The target was an ABM domain-containing protein from Rhodobacterales, possibly a single domain of it: MGVIHLTGTLRCAPDQQQNVRDALPDHIALTRAEPGCLEFEVVETAPGLFAVSELFSDQAAFDAHQTRTRASAWFAVSEGMVREYKITTV

The starting binder was a nanobody (VHH) of 118 residues: EVQLVESGGGLVQPGGSLTLSCAASGSISSILLMAWYRQAPGKKRELVAGISRSGRTPYMDSVKGRFTISRDNAKNSVYLQMNSLRAEDTAVYYCAALPYRLSSEPYWGQGTLVTVSS

Predicted complex (target, then binder):
């Protein structure tokens, strides 16, 4: 019992939308390459609103993802976005 | 709603092989992870192997190289091939499906008993 499932939404201001769109492909590719990343999807469902679905094999993999993300270009681009997440462990 | 039916459990000698099957009712295309968990008496339920929608297959360390998970989308089924079985593999094995949707709990099968005994 330890698979981590994160789902939710990200919302950015109109003046940030293109910066976010430009940064997402690399963030997705890097995340999908992480050990223990089982699924990672970010889809823009409306202008500036992104649906997120993530699956990691265990807590250690999820923690490592968070650490890498905090040190990434994505962190700077995504700072100030409003996040509404739900995390469950299976 | 997805219903899961496991089969293939039984009594087997150490070093033997067994194939577990899990048939799902309903579409599994919306499932992020199909997985086998096991629970031995007095122990917590633990992930044995999984297969994600994108095809990633995590295994617990103690079964790597001995167990293989696979999926047949046409049959809505997931399989666990268990080779080189050991007494420590004795447990009730559960099939689980983790849905795409946020608020949903996993679907669980009823379990199938695997006993490895000399």
């Amino acid at each position: 019992m330890g698979v981590i499932h994160l789902t939710g939404t990200l919302r950015c201001a109109p003046d940030q939308q293109q910066n976010v769109r430009d940064a997402l492909p690399d963030h997705i590719a890097l995340t999908r390459a992480e050990p223990g990343c089982l699924e990672f999807e970010v889809v823009e469902t409306a202008p500036g609103l992104f649906a997120v679905s993530e699956l990691f094999s265990d807590q250690a993999a999820f923690d490592a993802h968070q650490t890498r993300t905090r040190a990434s270009a994505w962190f700077a681009v995504s700072e100030g976005m409003v996040r509404e997440y739900k995390i469950t462990t299976v | 709603e997805v219903q899961l039916v496991e089969s293939g459990g039984g009594l087997v000698q150490p070093g033997g092989s067994l194939t577990l099957s899990c048939a799902a009712s309903g579409s599994i295309s919306s499932i992020l992870l199909m997985a086998w968990y096991r629970q031995a008496p007095g122990k917590k339920r633990e992930l044995v192997a999984g297969i994600s929608r994108s095809g990633r297959t995590p295994y617990m360390d103690s079964v790597k190289g001995r167990f293989t998970i696979s999926r047949d989308n046409a049959k809505n089924s997931v399989y666990l091939q268990m080779n080189s079985l050991r007494a420590e593999d004795t447990a009730v094995y559960y099939c689980a499906a983790l849905p795409y949707r946020l608020s949903s709990e996993p679907y669980w099968g009823q379990g199938t008993l695997v006993t490895v005994s000399s």

All structures and outcomes here were computed, and no binding measurement backed them. Residues are numbered sequentially along each chain, not by an antibody scheme.

The site lay mostly on the target's β-strands. In the binder's CDR2 loop, S52, R53, S54, R56 and P58 gathered around target L38 and E39, with R56 also reaching the target backbone at R32, in a helix, and C37, in a loop. From CDR1, L32 rested on target H5 and L55, and L33 on target V3. From CDR3, L98, Y100 and L102 met target V90, S53 and T7, respectively, and framework Y37 also contacted target V90. Each variant was made from, and compared with, the best design so far, called the reference.

## Variant 1: Y100I

The CDR3 replacement Y100I left the score about level with the starting design. Isoleucine lay against target S53, as tyrosine had, and its backbone added a hydrogen bond to target H5. The aromatic ring therefore seemed dispensable, but the replacement was not kept.

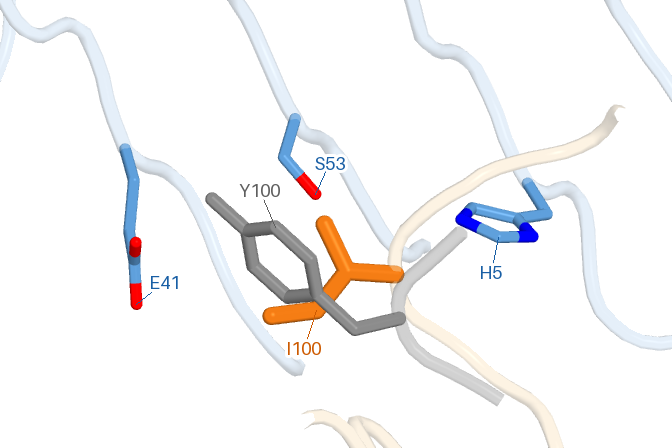
Y100I near target H5, E41 and S53, with the old side chain gray, the new one orange and target residues blue, as in all close-ups. The close-ups each come from a single predicted structure, whose polar contacts are dashed; only those that persist from model to model count as bonds in the text.

## Variant 2: S52G

S52G, in CDR2, was predicted to destabilize the complex. Serine had nestled against target L38 and E39, hydrogen bonding to the L38 backbone and to E39. The variant could not be placed reliably, so the reason is an inference: glycine has no hydroxyl to offer and may also loosen the loop.

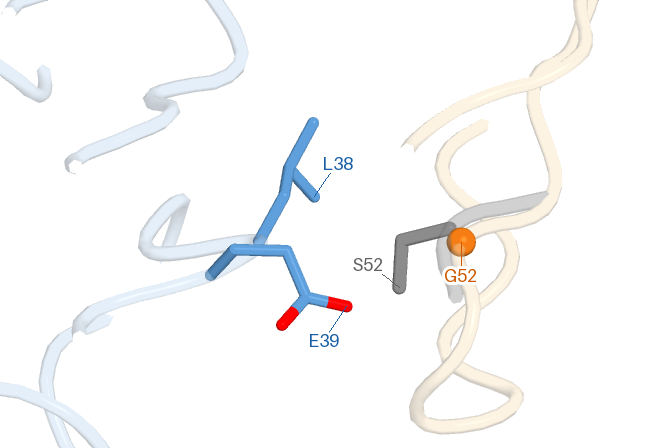
S52G laid onto the reference pose, beside target L38 and E39.

## Variant 3: S52R

Arginine at the same position, S52R, was far inferior by the score. A positive charge might seem a good partner for target E39, but no trustworthy binding geometry emerged. The long side chain probably could not fit where serine had approached the target backbone so closely.

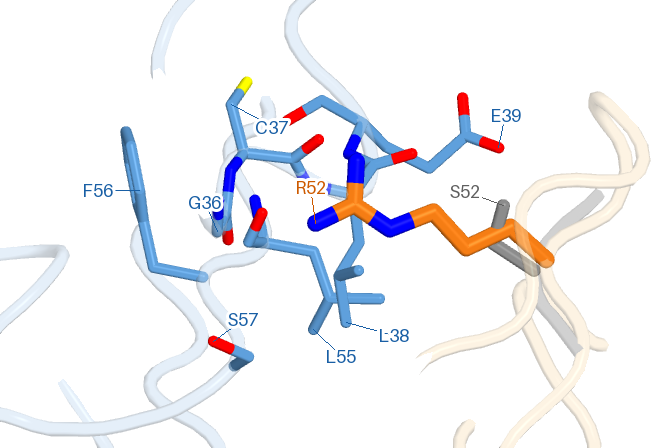
S52R laid onto the reference pose, among target residues including L38, E39 and L55.

## Variant 4: S52W and L98D

Combining S52W with L98D in CDR3 was predicted to destabilize the complex greatly. The new contacts were again uncertain. Tryptophan put a bulky ring in place of serine's hydrogen-bonding hydroxyl, while aspartate brought a charge where leucine had touched the nonpolar target V90. Either could have done harm, and the starting design remained the reference.

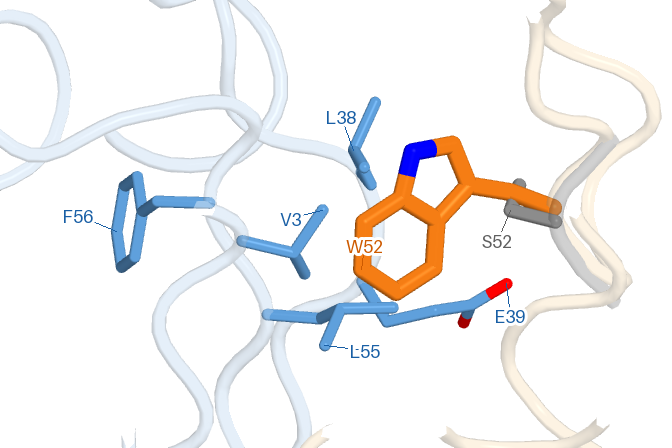
S52W laid onto the reference pose, with target V3, L38, E39, L55 and F56.

## Variant 5: Y59R and P106L

Y59R in CDR2, together with P106L in CDR3, was superior by the score. Neither tyrosine nor arginine at position 59 held a steady target contact, and both proline and leucine at 106 only grazed target V90. The differences appeared elsewhere: binder S104 gained a hydrogen bond to target H5 and a contact with target T88, while binder L98 lost its packing against V90.

Removing a proline may have let CDR3 settle differently, but neither replacement was tested alone, so neither can take the credit. Both were carried forward in the new reference.

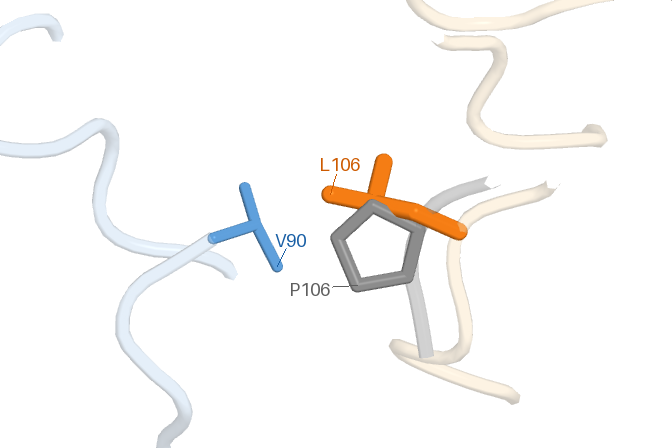
P106L beside target V90.

## Variant 6: L102D

L102D made little difference to the predicted stability of the complex. This CDR3 leucine had only brushed target T7, G8 and V52, and aspartate brushed T7 alone. Binder L98 regained its contact with target V90, while binder S104 lost its hydrogen bond to target H5. So lightly engaged a position could presumably accept a charge without burying it. The reference stayed as it was.

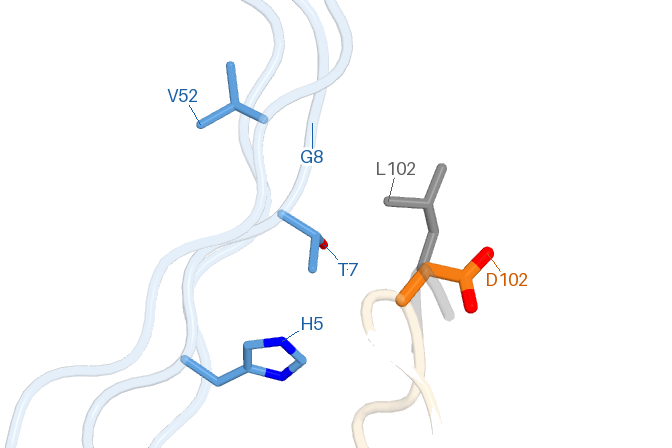
L102D with target H5, T7, G8 and V52.

## Variant 7: R56K and S104D

By the score, the pair R56K and S104D roughly matched the reference and was not adopted. Lysine kept arginine's contact with target L38 and its hydrogen bond to the target C37 backbone, but not the bond to the R32 backbone. Aspartate at 104 stayed against target T88 and traded serine's hydrogen bonds to H5 and T88 for a salt bridge with target K86. A salt bridge between binder R53 and target E41 also disappeared. Gains and losses may have cancelled, or each may have been small.

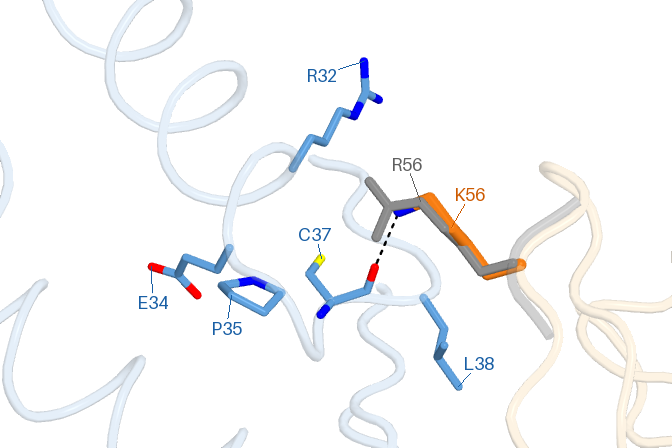
R56K near target residues including R32, C37 and L38.

## Variant 8: L106V

Shortening the leucine at 106 with L106V gave a variant inferior by the score. Valine actually sat more firmly against target V90 than leucine had, so closer contact did not mean a better design. Binder S104 lost its hydrogen bond to target H5, but variant 6 had lost that bond at no evident cost. The contacts thus left the result unexplained, and leucine was retained.

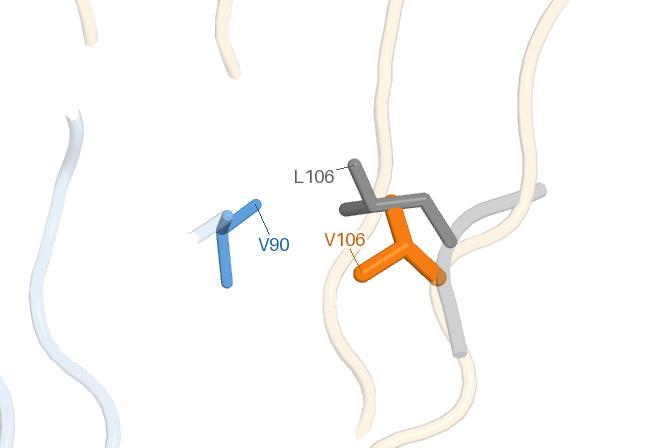
L106V beside target V90.

## Variant 9: L33M

In CDR1, L33M was predicted neither to stabilize nor to destabilize the complex appreciably. Methionine covered target V3 as leucine had, and binder P58 gained a contact with the same valine. Either nonpolar side chain appeared to suit this patch, and the reference kept leucine.

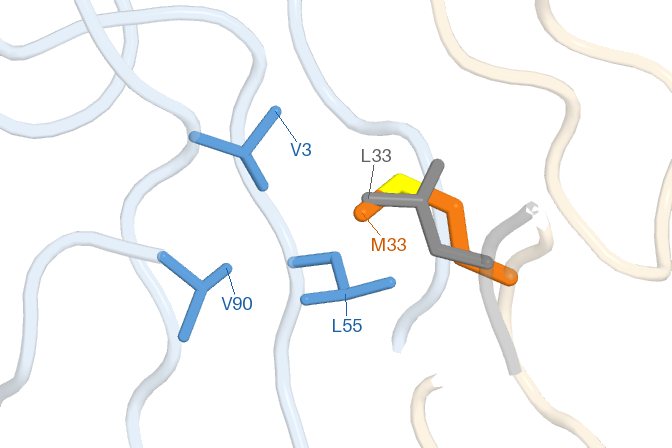
L33M with target V3, L55 and V90.

## Variant 10: S103T

The score hardly moved with S103T, which was not kept. Serine and threonine both made only glancing contact with target H5 and T7, so the extra methyl group at this CDR3 position apparently found little to press against or obstruct.

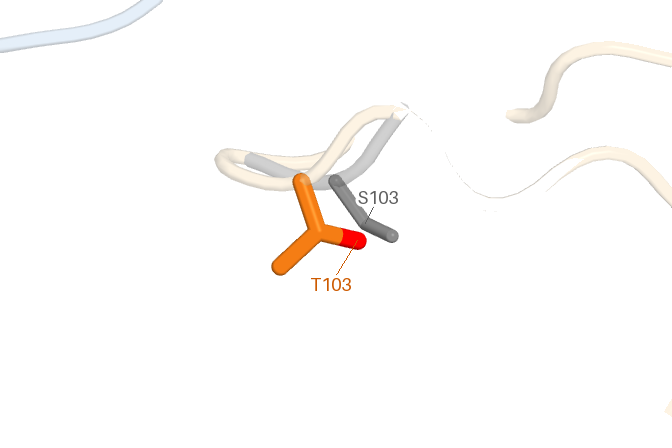
S103T, with no target residue close enough to be drawn.

## Variant 11: P58V

P58V, in CDR2, was predicted to stabilize the complex. Proline had leaned on target L38, whereas valine lay against target S57, in a loop. The branched side chain may have fitted this edge of the site better, or the backbone may have benefited from losing proline's constraint. Whatever the mechanism, the gain belonged to this single replacement, which joined Y59R and P106L in the reference.

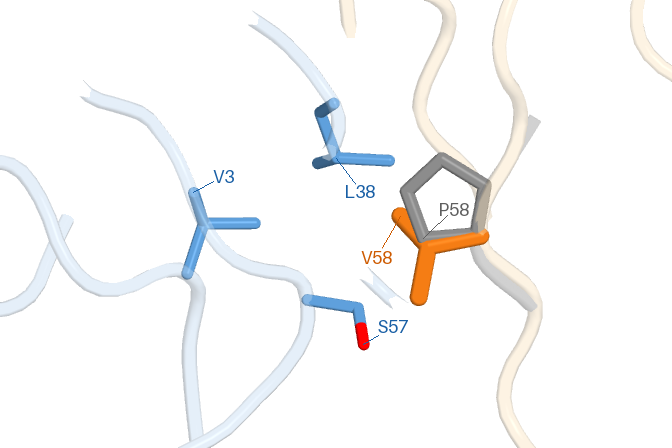
P58V with target V3, L38 and S57.

## Variant 12: L32W and R56D

The variant carrying L32W and R56D was far inferior by the score. Binder L32 had contacted target H5, E39 and L55; tryptophan left H5 and spread across target E39, E41, S53, E54 and L55. Aspartate at 56 still touched target L38 but lost both hydrogen bonds to the backbone of target R32 and C37.

Arginine can donate hydrogen bonds to backbone carbonyls, which a charged aspartate side chain cannot. That loss was a plausible cause, although crowding by tryptophan could not be excluded.

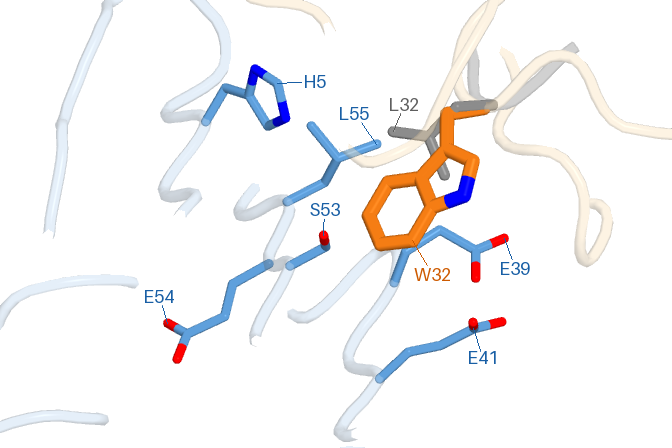
L32W with target H5, E39, E41, S53, E54 and L55.

## Variant 13: R56W and L102I

Together, R56W and L102I were predicted to destabilize the complex. Tryptophan preserved the contact with target L38 but neither of arginine's bonds to the target backbone, and nearby binder S54 lost its hydrogen bond to the L38 backbone. Binder I102 gained a bond from its backbone to target T7, and binder Y100 came against target E41. These additions seemingly did not make up for the losses in CDR2.

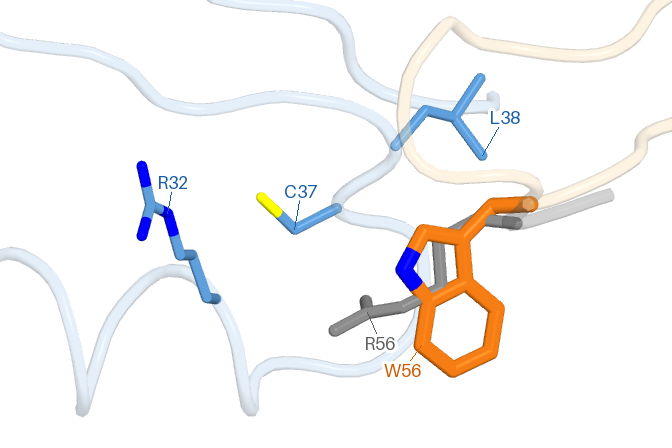
R56W with target R32, C37 and L38.

## Variant 14: L33I and R56S

A large destabilization was predicted for L33I with R56S. The variant had no dependable pose from which to read contacts. Serine was probably too short to reach target R32 and C37 as arginine had, and isoleucine, which branches nearer the backbone than leucine, may have fitted target V3 less well. The two effects could not be separated.

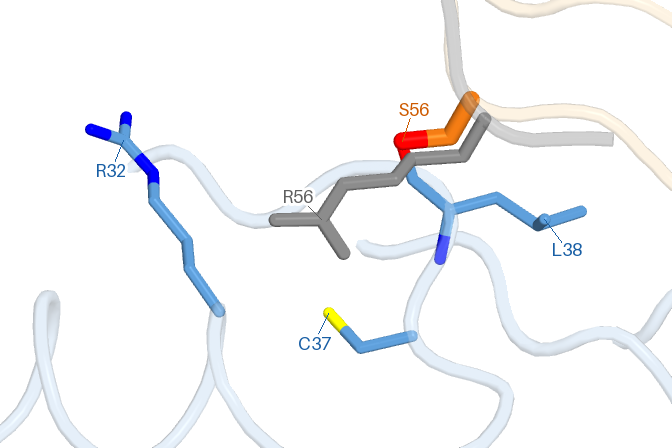
R56S laid onto the reference pose, with target R32, C37 and L38.

## Variant 15: R53T

R53T was on a par with the reference by the score and did not displace it. This CDR2 residue bonded to target E39 through its own backbone, which threonine did too, and binder Y37 gained packing against target V90. A main-chain contact can survive a large change of side chain, which likely explained the tolerance.

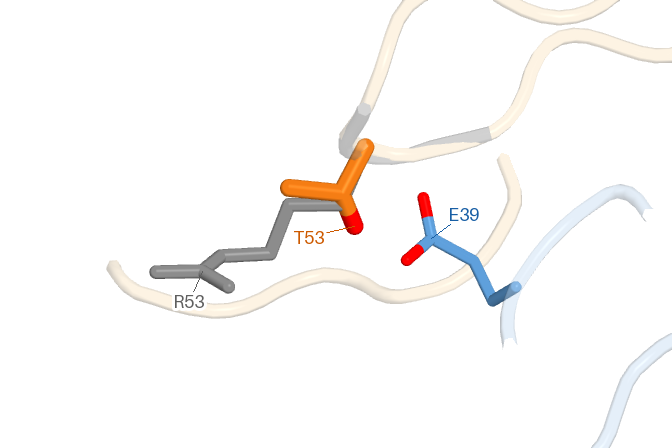
R53T beside target E39.

## Variant 16: S54N and L102H

Predicted stability was essentially unchanged by S54N with L102H, and neither was kept. Asparagine retained the hydrogen bond to the target L38 backbone but lost both of serine's bonds to target E39, and binder S52 lost its bond to E39 as well. Histidine at 102 only skimmed target T7 and A51, while binder Y37 gained packing against target V90. Unless something compensated, these particular bonds to E39 mattered less than they appeared to.

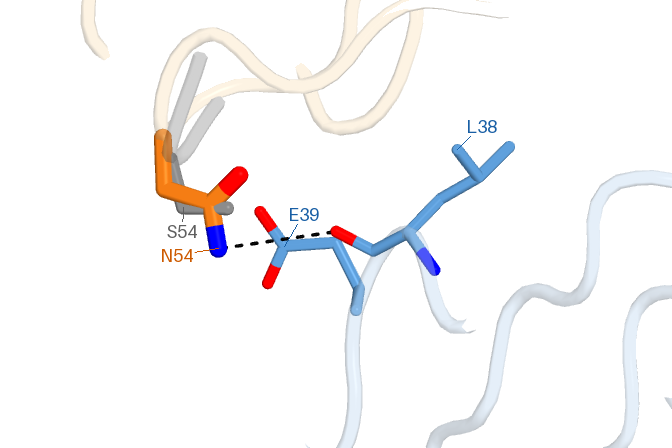
S54N with target L38 and E39.

## Variant 17: S54R and L106F

S54R paired with L106F proved far inferior by the score. Arginine kept the bond from its own backbone to target E39, but lost serine's other bond to E39 and the one to the target L38 backbone. It also pressed against target R32, bringing two positive charges together. Phenylalanine rested on target V90, as leucine did in this reference, and binder R56 gained a bond to the target E34 backbone. Repulsion and lost bonding at position 54 offered the likelier explanation, though phenylalanine may have contributed.

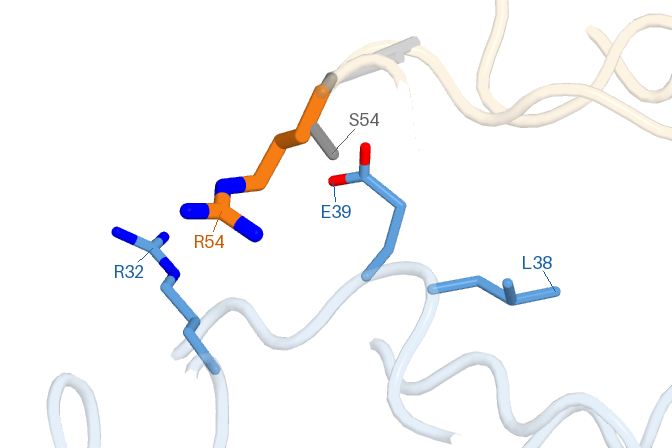
S54R with target R32, L38 and E39.

## Variant 18: S104Y

S104Y was neither superior nor inferior by the score to any clear degree. Serine had lain against target T88, whereas tyrosine reached target T7 and K86. Binder Y37 and Y100 gained packing against target V90 and E41, respectively. There seemed to be room for a ring here but no reward for it, and the reference stood.

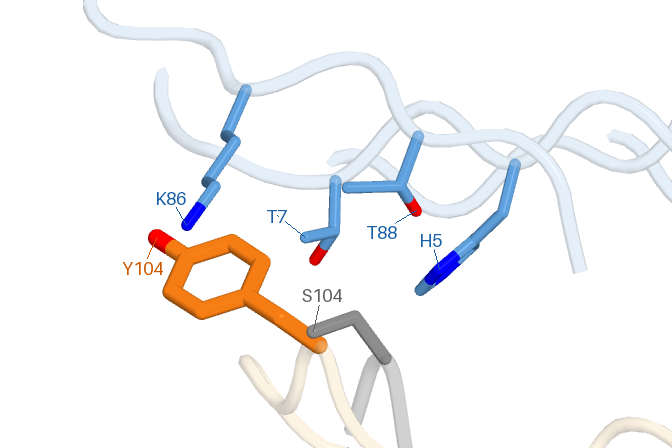
S104Y with target H5, T7, K86 and T88.

## The resulting design

The best design overall was variant 11, which carried P58V, Y59R and P106L: EVQLVESGGGLVQPGGSLTLSCAASGSISSILLMAWYRQAPGKKRELVAGISRSGRTVRMDSVKGRFTISRDNAKNSVYLQMNSLRAEDTAVYYCAALPYRLSSELYWGQGTLVTVSS

It was far superior to the starting design by the score, and its interface was predicted with moderate confidence.

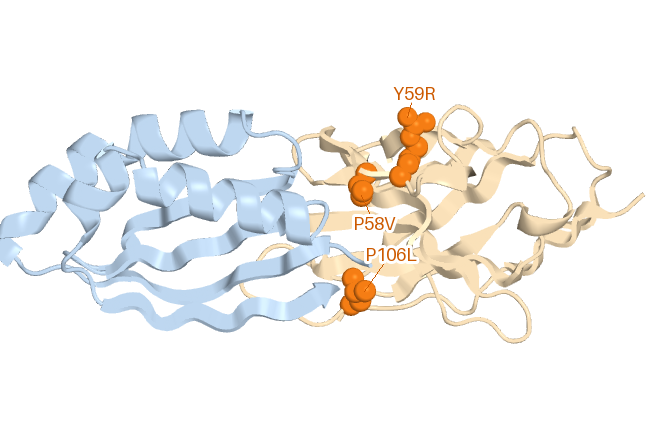
The whole final complex, with the target pale blue, the binder pale orange and the side chains that differ from the start as orange spheres.

## What this target wants from a binder

The predictions favored a CDR2 that hydrogen bonded to the target backbone at R32, C37 and L38. At binder position 52 this meant serine, which outranked both glycine and arginine. At 54, serine or asparagine appeared acceptable. At 56, the predictions favored a long, positively charged donor, arginine or perhaps lysine, although all the evidence for 54 and 56 came from paired replacements.

Around this polar center, the favored contacts used nonpolar binder side chains: leucine at 32 against target H5 and L55, leucine or methionine at 33 against V3, valine at 58 against S57, and leucine rather than valine at 106 against V90. Binder R59 was carried along without a demonstrated role of its own. Binder positions 53, 100, 102, 103 and 104 tolerated single replacements without a predicted gain.

The predictions argued against removing or greatly enlarging the binder side chain at 52 and, less directly, against aspartate, serine or tryptophan at 56 and a positive charge at 54 beside target R32. They did not reliably reward extra contacts, especially when CDR2 lost its bonds to the target backbone.